# A minibinder against a Rhodovarius monooxygenase

A phenylalanine stands out on one strand of the target, an antibiotic biosynthesis monooxygenase from Rhodovarius: its backbone pairs with a strand of the 90-residue minibinder, and it also meets the binder's first helix. All structures and binding outcomes here are computed predictions, and none comes from an assay.

Target sequence: MPVLVLVELRLKPTKRQEIMASVPAFEAATRQEAGCLAFDVMYSSTDVDLMCSVGRWKDRMSAQAHQEADHTVAMIDVALEHGTDAPRFTVVDVG

Starting binder: KVEEIFRIMQKHLMEAAEELAEGRDVKISYYPYISITGNPAFKIEAERKGRALSVKRAIPKDIEEEEIEEEVKKEVEKAKEALKEWLERI

Co-folded model of the target and the binder:
């Protein structure tokens, strides 16, 4: 089952630049994971604190392995420390 | 401790969301939060053809560390089954 996973996070303004600076390395590491078909972090053009990621995964095992990867755990820890609200996840079967 | 609970929630919620979404024309969304009484909690929602059901569950903030995984798994399973049942009716 190919899955699409959307993650939405509102950043604290004082931490926004720090989080954004870590994004390219996070994207690069994620794109190298087995089963990652696409992964991008995007920002709202009108809401500077709104960040989202869109990942497309070959199967649910690949999406689950991503959640356990060191780079993901590190990013989740940063998001929990610096997010205004907890991240919101959306999951859709796109097969 | 709360961060640990949320991390374990995320793992089980993602797994549940993927299972609910598999083979269905449905959008599954979830997020953790802190309840008004200070307990780590989550909301998980299924939406199909303009109809939606949300389920909210909480984990006691004073839970023993060694019980966190089992309690989170149990509460996520309850929410998953409620949503699955609803999806089968509509």
């Amino acid at each position: 089952m190919p899955v699409l996973v959307l993650v939405e996070l509102r950043l604290k303004p004082t931490k926004r630049q720090e989080i954004m600076a870590s994004v390219p390395a996070f994207e690069a590491a994620t794109r190298q994971e087995a089963g990652c078909l696409a992964f991008d972090v995007m920002y709202s053009s009108t809401d500077v604190d709104l960040m989202c990621s869109v990942g497309r995964w070959k199967d649910r095992m690949s999406a689950q392995a991503h959640q356990e990867a060191d780079h993901t755990v590190a990013m989740i820890d940063v998001a929990l420390e610096h997010g205004t609200d907890a991240p919101r996840f959306t999951v859709v079967d796109v097969g | 401790k709360v961060e640990e609970i949320f991390r374990i929630m995320q793992k089980h919620l993602m797994e549940a969301a993927e299972e609910l979404a598999e083979g269905r024309d449905v959008k599954i969304s979830y997020y953790p939060y802190i309840s008004i009484t200070g307990n780590p909690a989550f909301k998980i929602e299924a939406e199909r053809k303009g109809r939606a059901l949300s389920v909210k569950r909480a984990i006691p903030k004073d839970i023993e560390e060694e019980e966190i995984e089992e309690e989170v798994k149990k509460e996520v399973e309850k929410a998953k089954e409620a949503l699955k049942e609803w999806l089968e009716r509509i």

That phenylalanine is target F89. Binder Y30 and I28 make backbone hydrogen bonds with target F89 and V91, respectively, while binder M14 lies against both. Farther out, binder R7 forms a salt bridge with target D77, as does binder E22 with target R60. Each mutant is built on the incumbent, the best design so far, and all mutations are in the binder.

## The paired strand and the helix beside it

Basically, V to A at position 26 with Y to P at position 30 pushes predicted binding downward. In the incumbent, binder V26 only grazes target V91 and V92, whereas Y30 pairs with and rests against target F89. The mutant has no reliable pose. Proline lacks an amide hydrogen and suits strands poorly, so disrupted pairing is a plausible cause, though the mutations are not separated.

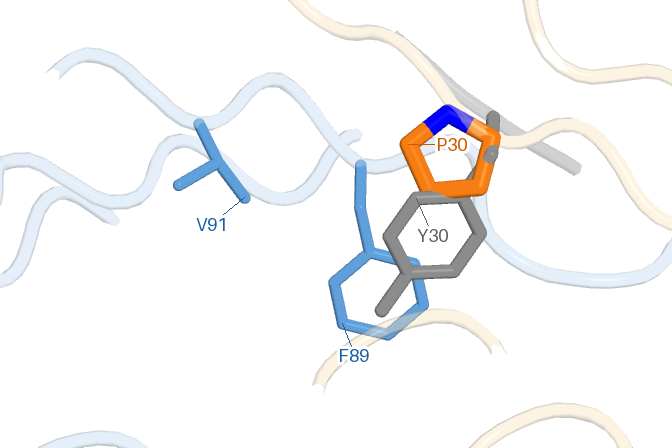
Y to P at binder position 30 near target F89 and V91, with the old side chain gray, the new one orange and target residues blue. In every panel, a dashed line is a polar contact in that particular model; the text goes by what most predictions agree on, which may be fewer bonds.

Q to V at position 10 with V to M at position 26, within the binding region, is predicted to disfavor binding. Binder Q10 hydrogen-bonds to target Q67 and touches F89. Valine cannot make that side-chain bond and is a poor helix former, while methionine adds bulk to the loop. With the mutant's placement uncertain, either could be responsible.

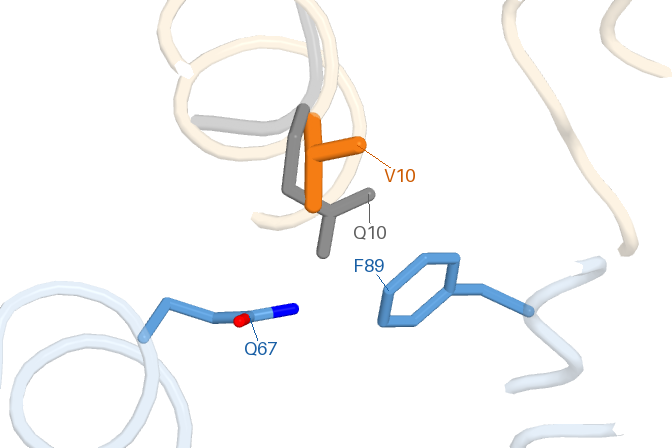
Q to V at binder position 10, with target Q67 and F89.

A pair of charge changes, R to Q at position 7 and E to K at position 22, weakens modelled binding. No dependable pose emerges. Glutamine removes the positive charge facing target D77, and lysine puts a like charge in the loop near target R60. Poorer charge matching is a reasonable inference, without showing which position matters.

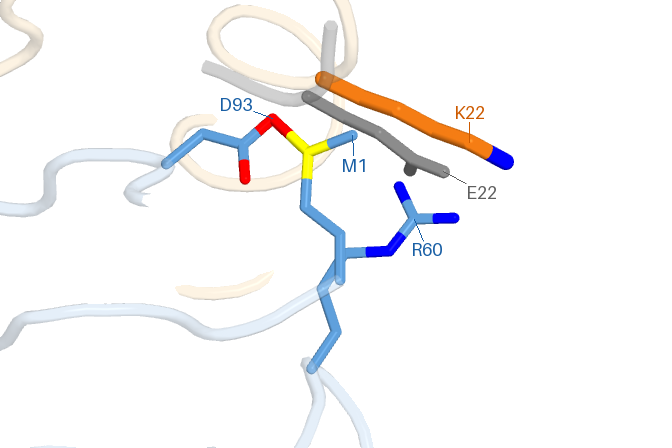
E to K at binder position 22, with target M1, R60 and D93.

The mutant with R to M at position 7 and K to S at position 11 gives a predicted affinity loss. Binder K11 only skims target Q64 and E68, so the salt bridge from R7 to target D77 looks like the greater sacrifice. The new contacts cannot be assigned, however, and serine may also destabilize the helix.

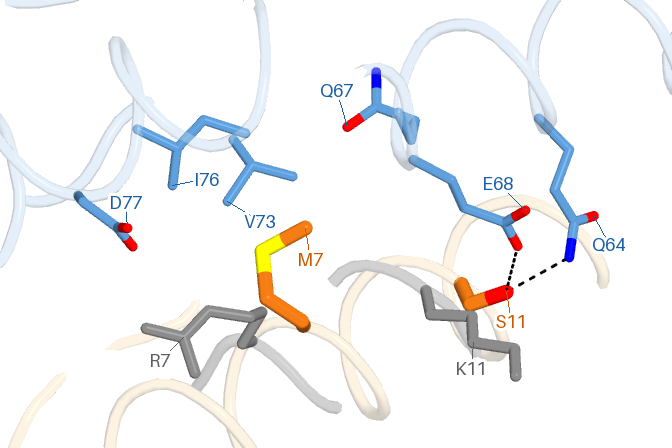
R to M at binder position 7 and K to S at position 11, with target Q64, Q67, E68, V73, I76 and D77.

With E to N at position 15, the modelled complex seems about as tightly bound. Binder E15, on the first helix, has only slight contact with target Q64, while the asparagine hydrogen-bonds to target R60. An exposed hydrogen bond competes with water, which may be why it brings no clear benefit.

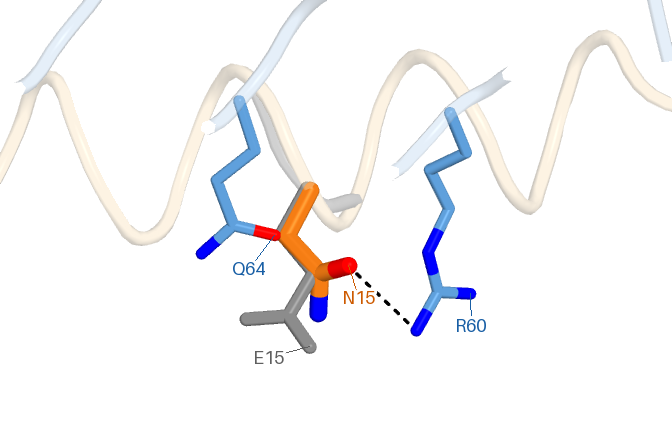
E to N at binder position 15, with target R60 and Q64.

Consider F to I at position 6 with A to G at position 17, which worsens predicted binding. Binder F6 brushes target L80, and A17 sits against target V91. The mutant cannot be placed with confidence. Glycine removes the contacting methyl group and makes a helix more flexible, a likely cost, although the branched isoleucine could contribute. The starting design remains the incumbent.

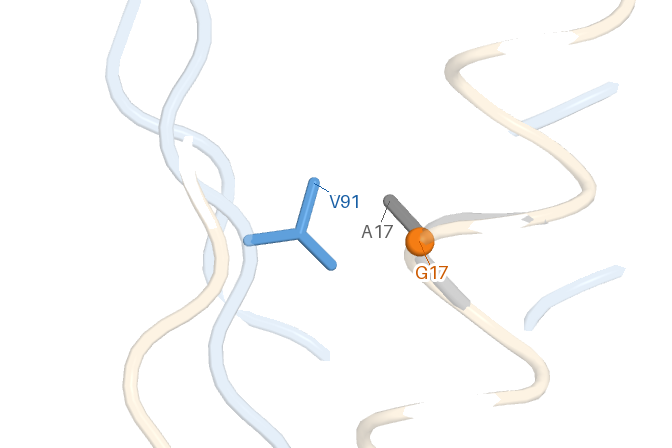
A to G at binder position 17, laid onto the earlier design's pose, with target V91.

## The ends of the first helix and the turn into the strand

Basically, E to D at position 19 with K to I at position 27 pushes predicted binding upward. Binder E19 hardly reaches target R60, but D19 forms a salt bridge with it, and so now does binder E18. On the strand, K27 touches target T90 and V92, while I27 keeps only V92. Binder M14 loses contact with target F89. Better charge pairing and a nonpolar, strand-favoring side chain may both help, and both mutations enter the incumbent.

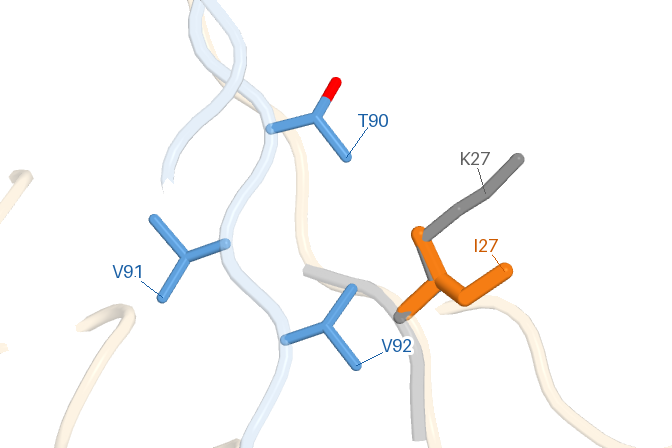
K to I at binder position 27, with target T90, V91 and V92.

A to M at position 21 with R to Y at position 24, at the edge of the binding region, strongly disfavors predicted binding. Binder A21 lies just within reach of target M1, V91 and D93, and loop residue R24 grazes D93. The mutant has no trustworthy pose. Methionine may crowd the helix end, or losing a positive charge near the aspartate may hurt.

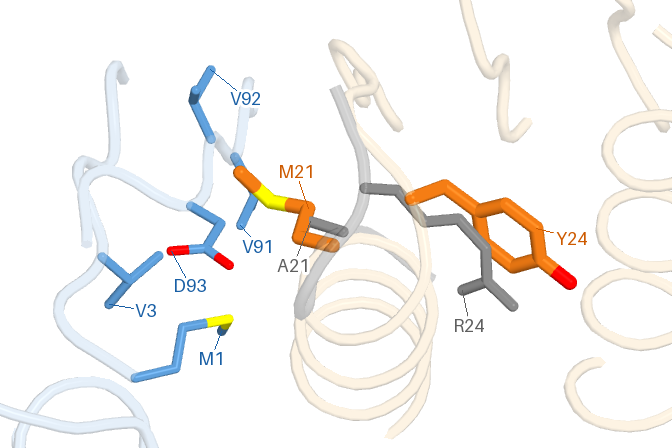
A to M at binder position 21 and R to Y at position 24, laid onto the earlier design's pose, with target M1, V3, V91, V92 and D93.

The introduction of charges, A to K at position 21 and Y to E at position 30, greatly weakens computed binding. Again the pose is unresolved. Glutamate replaces the ring that lies against target F89, and lysine puts another long side chain where alanine fits. Burial of a charge and crowding are both plausible explanations.

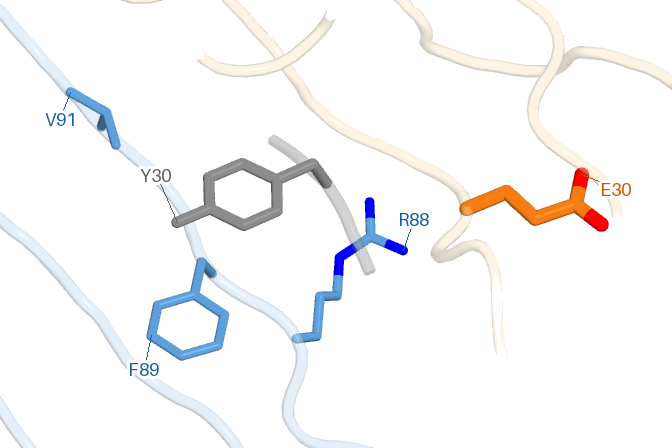
Y to E at binder position 30, laid onto the earlier design's pose, with target R88, F89 and V91.

The mutant with E to M at position 3 gives a predicted affinity gain. At the start of the helix, binder E3 is in marginal contact with target E81, a like charge. Methionine instead settles against target L80. This isolated mutation probably helps by adding nonpolar contact and easing repulsion, and M3 joins the incumbent.

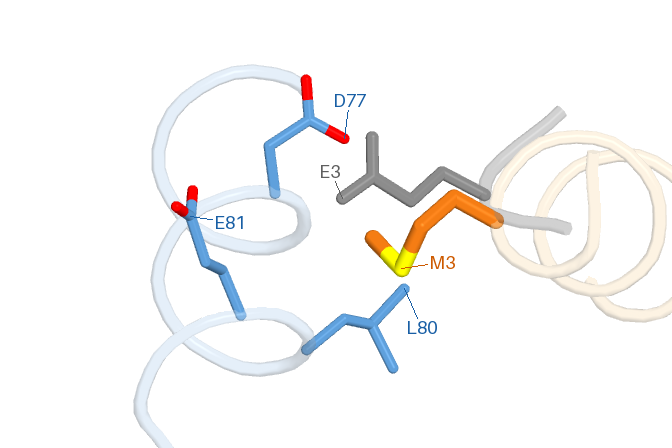
E to M at binder position 3, with target D77, L80 and E81.

With E to Y at position 22 and I to R at position 27, the modelled complex seems far more loosely bound. Binder Y22 touches target M1 and R60 but gives up the salt bridge to R60. Binder E18 also loses its bridge to R60 and its contact with M1. Binder R27 reaches target T90 as well as V92, and a new salt bridge from binder E45 to target R88 does not compensate. The cost may come from the bulky ring, the lost isoleucine, or both.

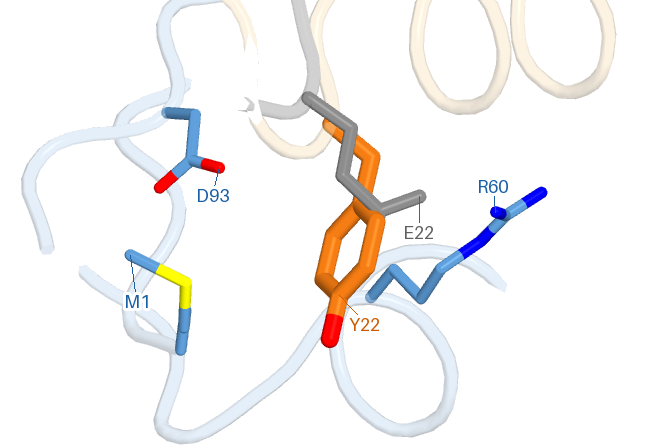
E to Y at binder position 22, with target M1, R60 and D93.

Consider E to I at position 22, which leaves predicted binding about the same. Isoleucine gives up the salt bridge but lies against target M1, V3 and R60. Binder A21 gains contact with target V91, binder E15 gains a backbone hydrogen bond with R60, and binder E18 leaves M1. The bridge from position 22 therefore appears replaceable when other contacts compensate. The incumbent keeps E22.

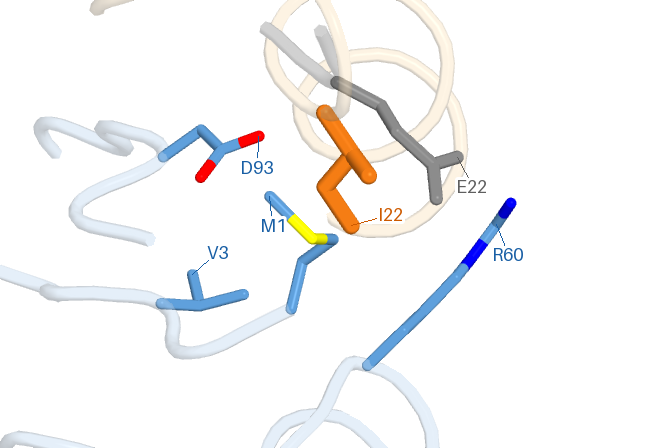
E to I at binder position 22, with target M1, V3, R60 and D93.

## The helix face and the middle of the strand

Basically, E to A at position 15 moves predicted binding neither up nor down. Glutamate and alanine alike make only glancing contact with target R60 and Q64. Together with the asparagine mutant, this suggests that the charge here contributes little. The incumbent is unchanged.

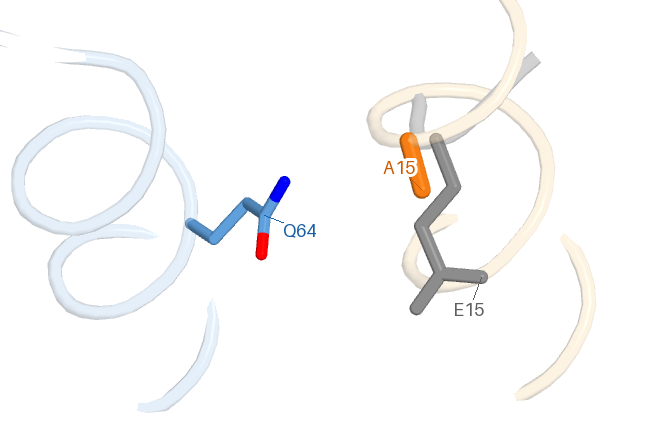
E to A at binder position 15, with target Q64.

S to N at position 29, within the binder's pairing strand, is predicted to disfavor binding. Both side chains leave this position hydrogen-bonded to target R88 and in contact with T90, so the contacts do not explain the loss. The incumbent keeps serine.

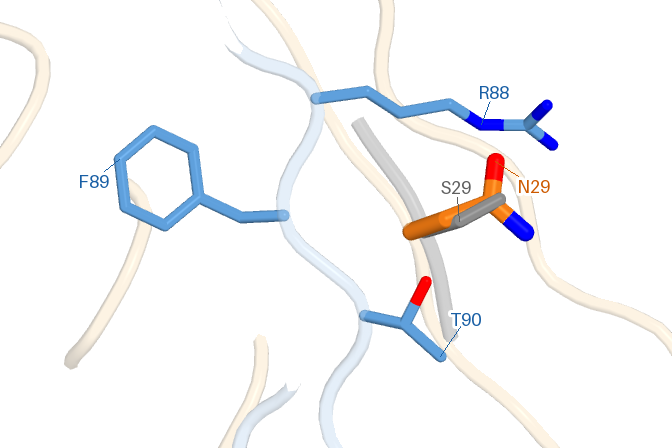
S to N at binder position 29, with target R88, F89 and T90.

A helix and loop combination, Q to I at position 10 and I to K at position 36, strengthens predicted binding. Binder I10 trades the hydrogen bond to target Q67 for contact with I76, while still touching F89. Position 36 has no stable target contact before or after, so nonpolar packing at position 10 is the likelier cause, though it is not isolated. The earlier valine is smaller and comes with a different companion mutation, either of which could explain the contrast. Both I10 and K36 carry forward.

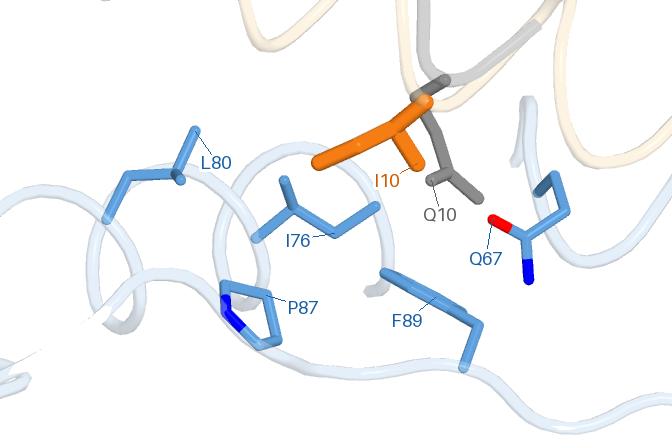
Q to I at binder position 10, with target Q67, I76, L80, P87 and F89.

The mutant with Y to F at position 30 gives a predicted affinity gain and becomes the incumbent. Backbone pairing and packing with target F89 persist, while binder M14 loses contact with target V5 and binder E18 loses its salt bridge to target R60. These contacts do not account for the gain. Possibly the tyrosine hydroxyl is costly to bury in nonpolar surroundings.

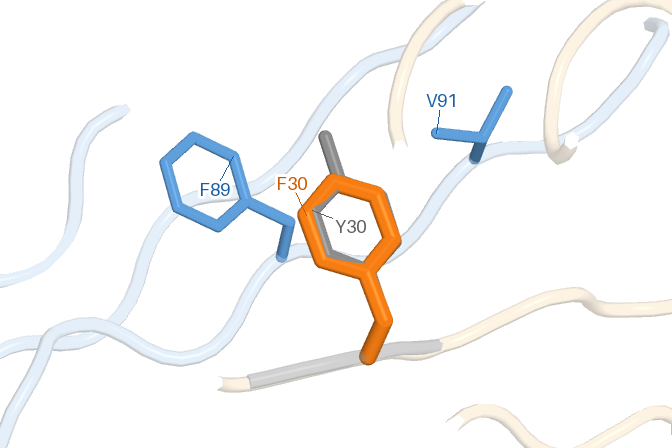
Y to F at binder position 30, with target F89 and V91.

With E to L at position 15 and E to L at position 18, the modelled complex seems more tightly bound. Binder L15 rests on target Q64, which the glutamate only skims. Position 18 shifts from target M1 and R60 to R60, A63 and Q64, and binder F6 gains contact with target A86. Leucines favor helices and may cover the alanine and the carbon stretches of its polar neighbors. Both enter the incumbent, their separate shares unknown.

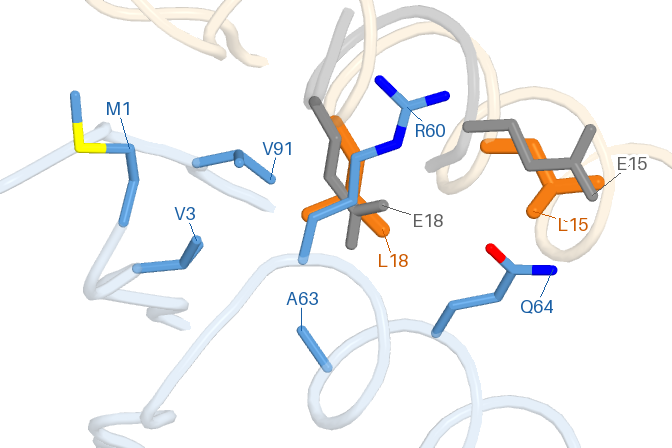
E to L at binder positions 15 and 18, with target M1, V3, R60, A63, Q64 and V91.

Consider F to M at position 6, which leaves expected binding essentially alone. Binder F6 touches target L80 and A86, while methionine retains only L80. A flexible nonpolar side chain apparently can stand in for the ring here. The incumbent keeps F6.

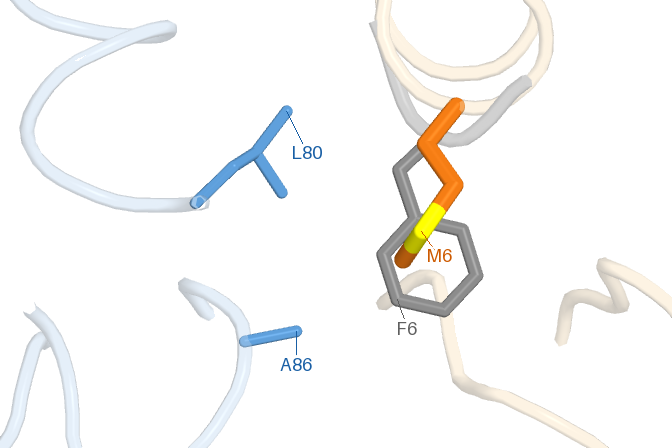
F to M at binder position 6, with target L80 and A86.

## The whole interface

The best design overall carries M3, I10, L15, L18, D19, I27, F30 and K36. Its predicted binding is far better than that of the starting design, and its interface is modelled with confidence.

Final binder: KVMEIFRIMIKHLMLAALDLAEGRDVIISFYPYISKTGNPAFKIEAERKGRALSVKRAIPKDIEEEEIEEEVKKEVEKAKEALKEWLERI

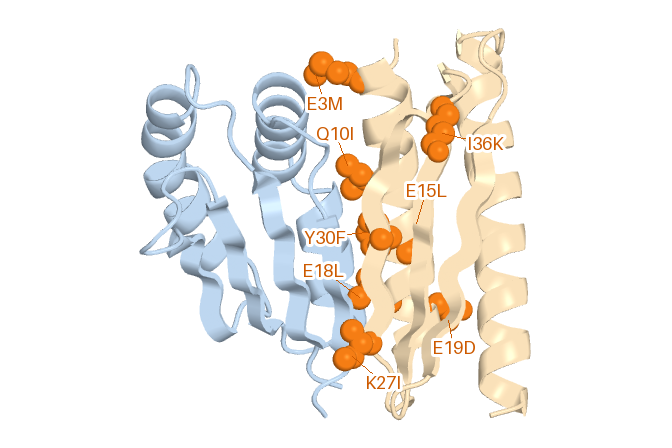
The whole final complex, with the target pale blue, the binder pale orange and side chains that differ from the start as orange spheres.

The predictions favor a binder that pairs a strand with the target and lays a largely nonpolar helix face beside it. On the strand, binder I28 and F30 make the backbone bonds to target V91 and F89. Phenylalanine is preferred over tyrosine at position 30 and serine over asparagine at 29, while isoleucine at 27, against target V92, belongs to a favored pair.

Along the binder helix, the favored design places nonpolar residues at 3, 6 and 10 over the patch formed by target I76, L80, A86 and F89. It keeps M14 and a small A17 against target V91, and sets leucines at 15 and 18 against the target helix bearing R60, A63 and Q64. Matching charges flank this face: binder R7 meets target D77, and binder D19 and E22 meet target R60, although isoleucine serves about as well at 22.

The predictions argue against proline or glutamate at binder position 30, glycine at 17, long side chains at 21, removal of R7, lysine or tyrosine at 22, arginine at 27 and valine at 10. Each of these cautions rests on paired mutations, so it is less certain than the preferences isolated at positions 3, 29 and 30.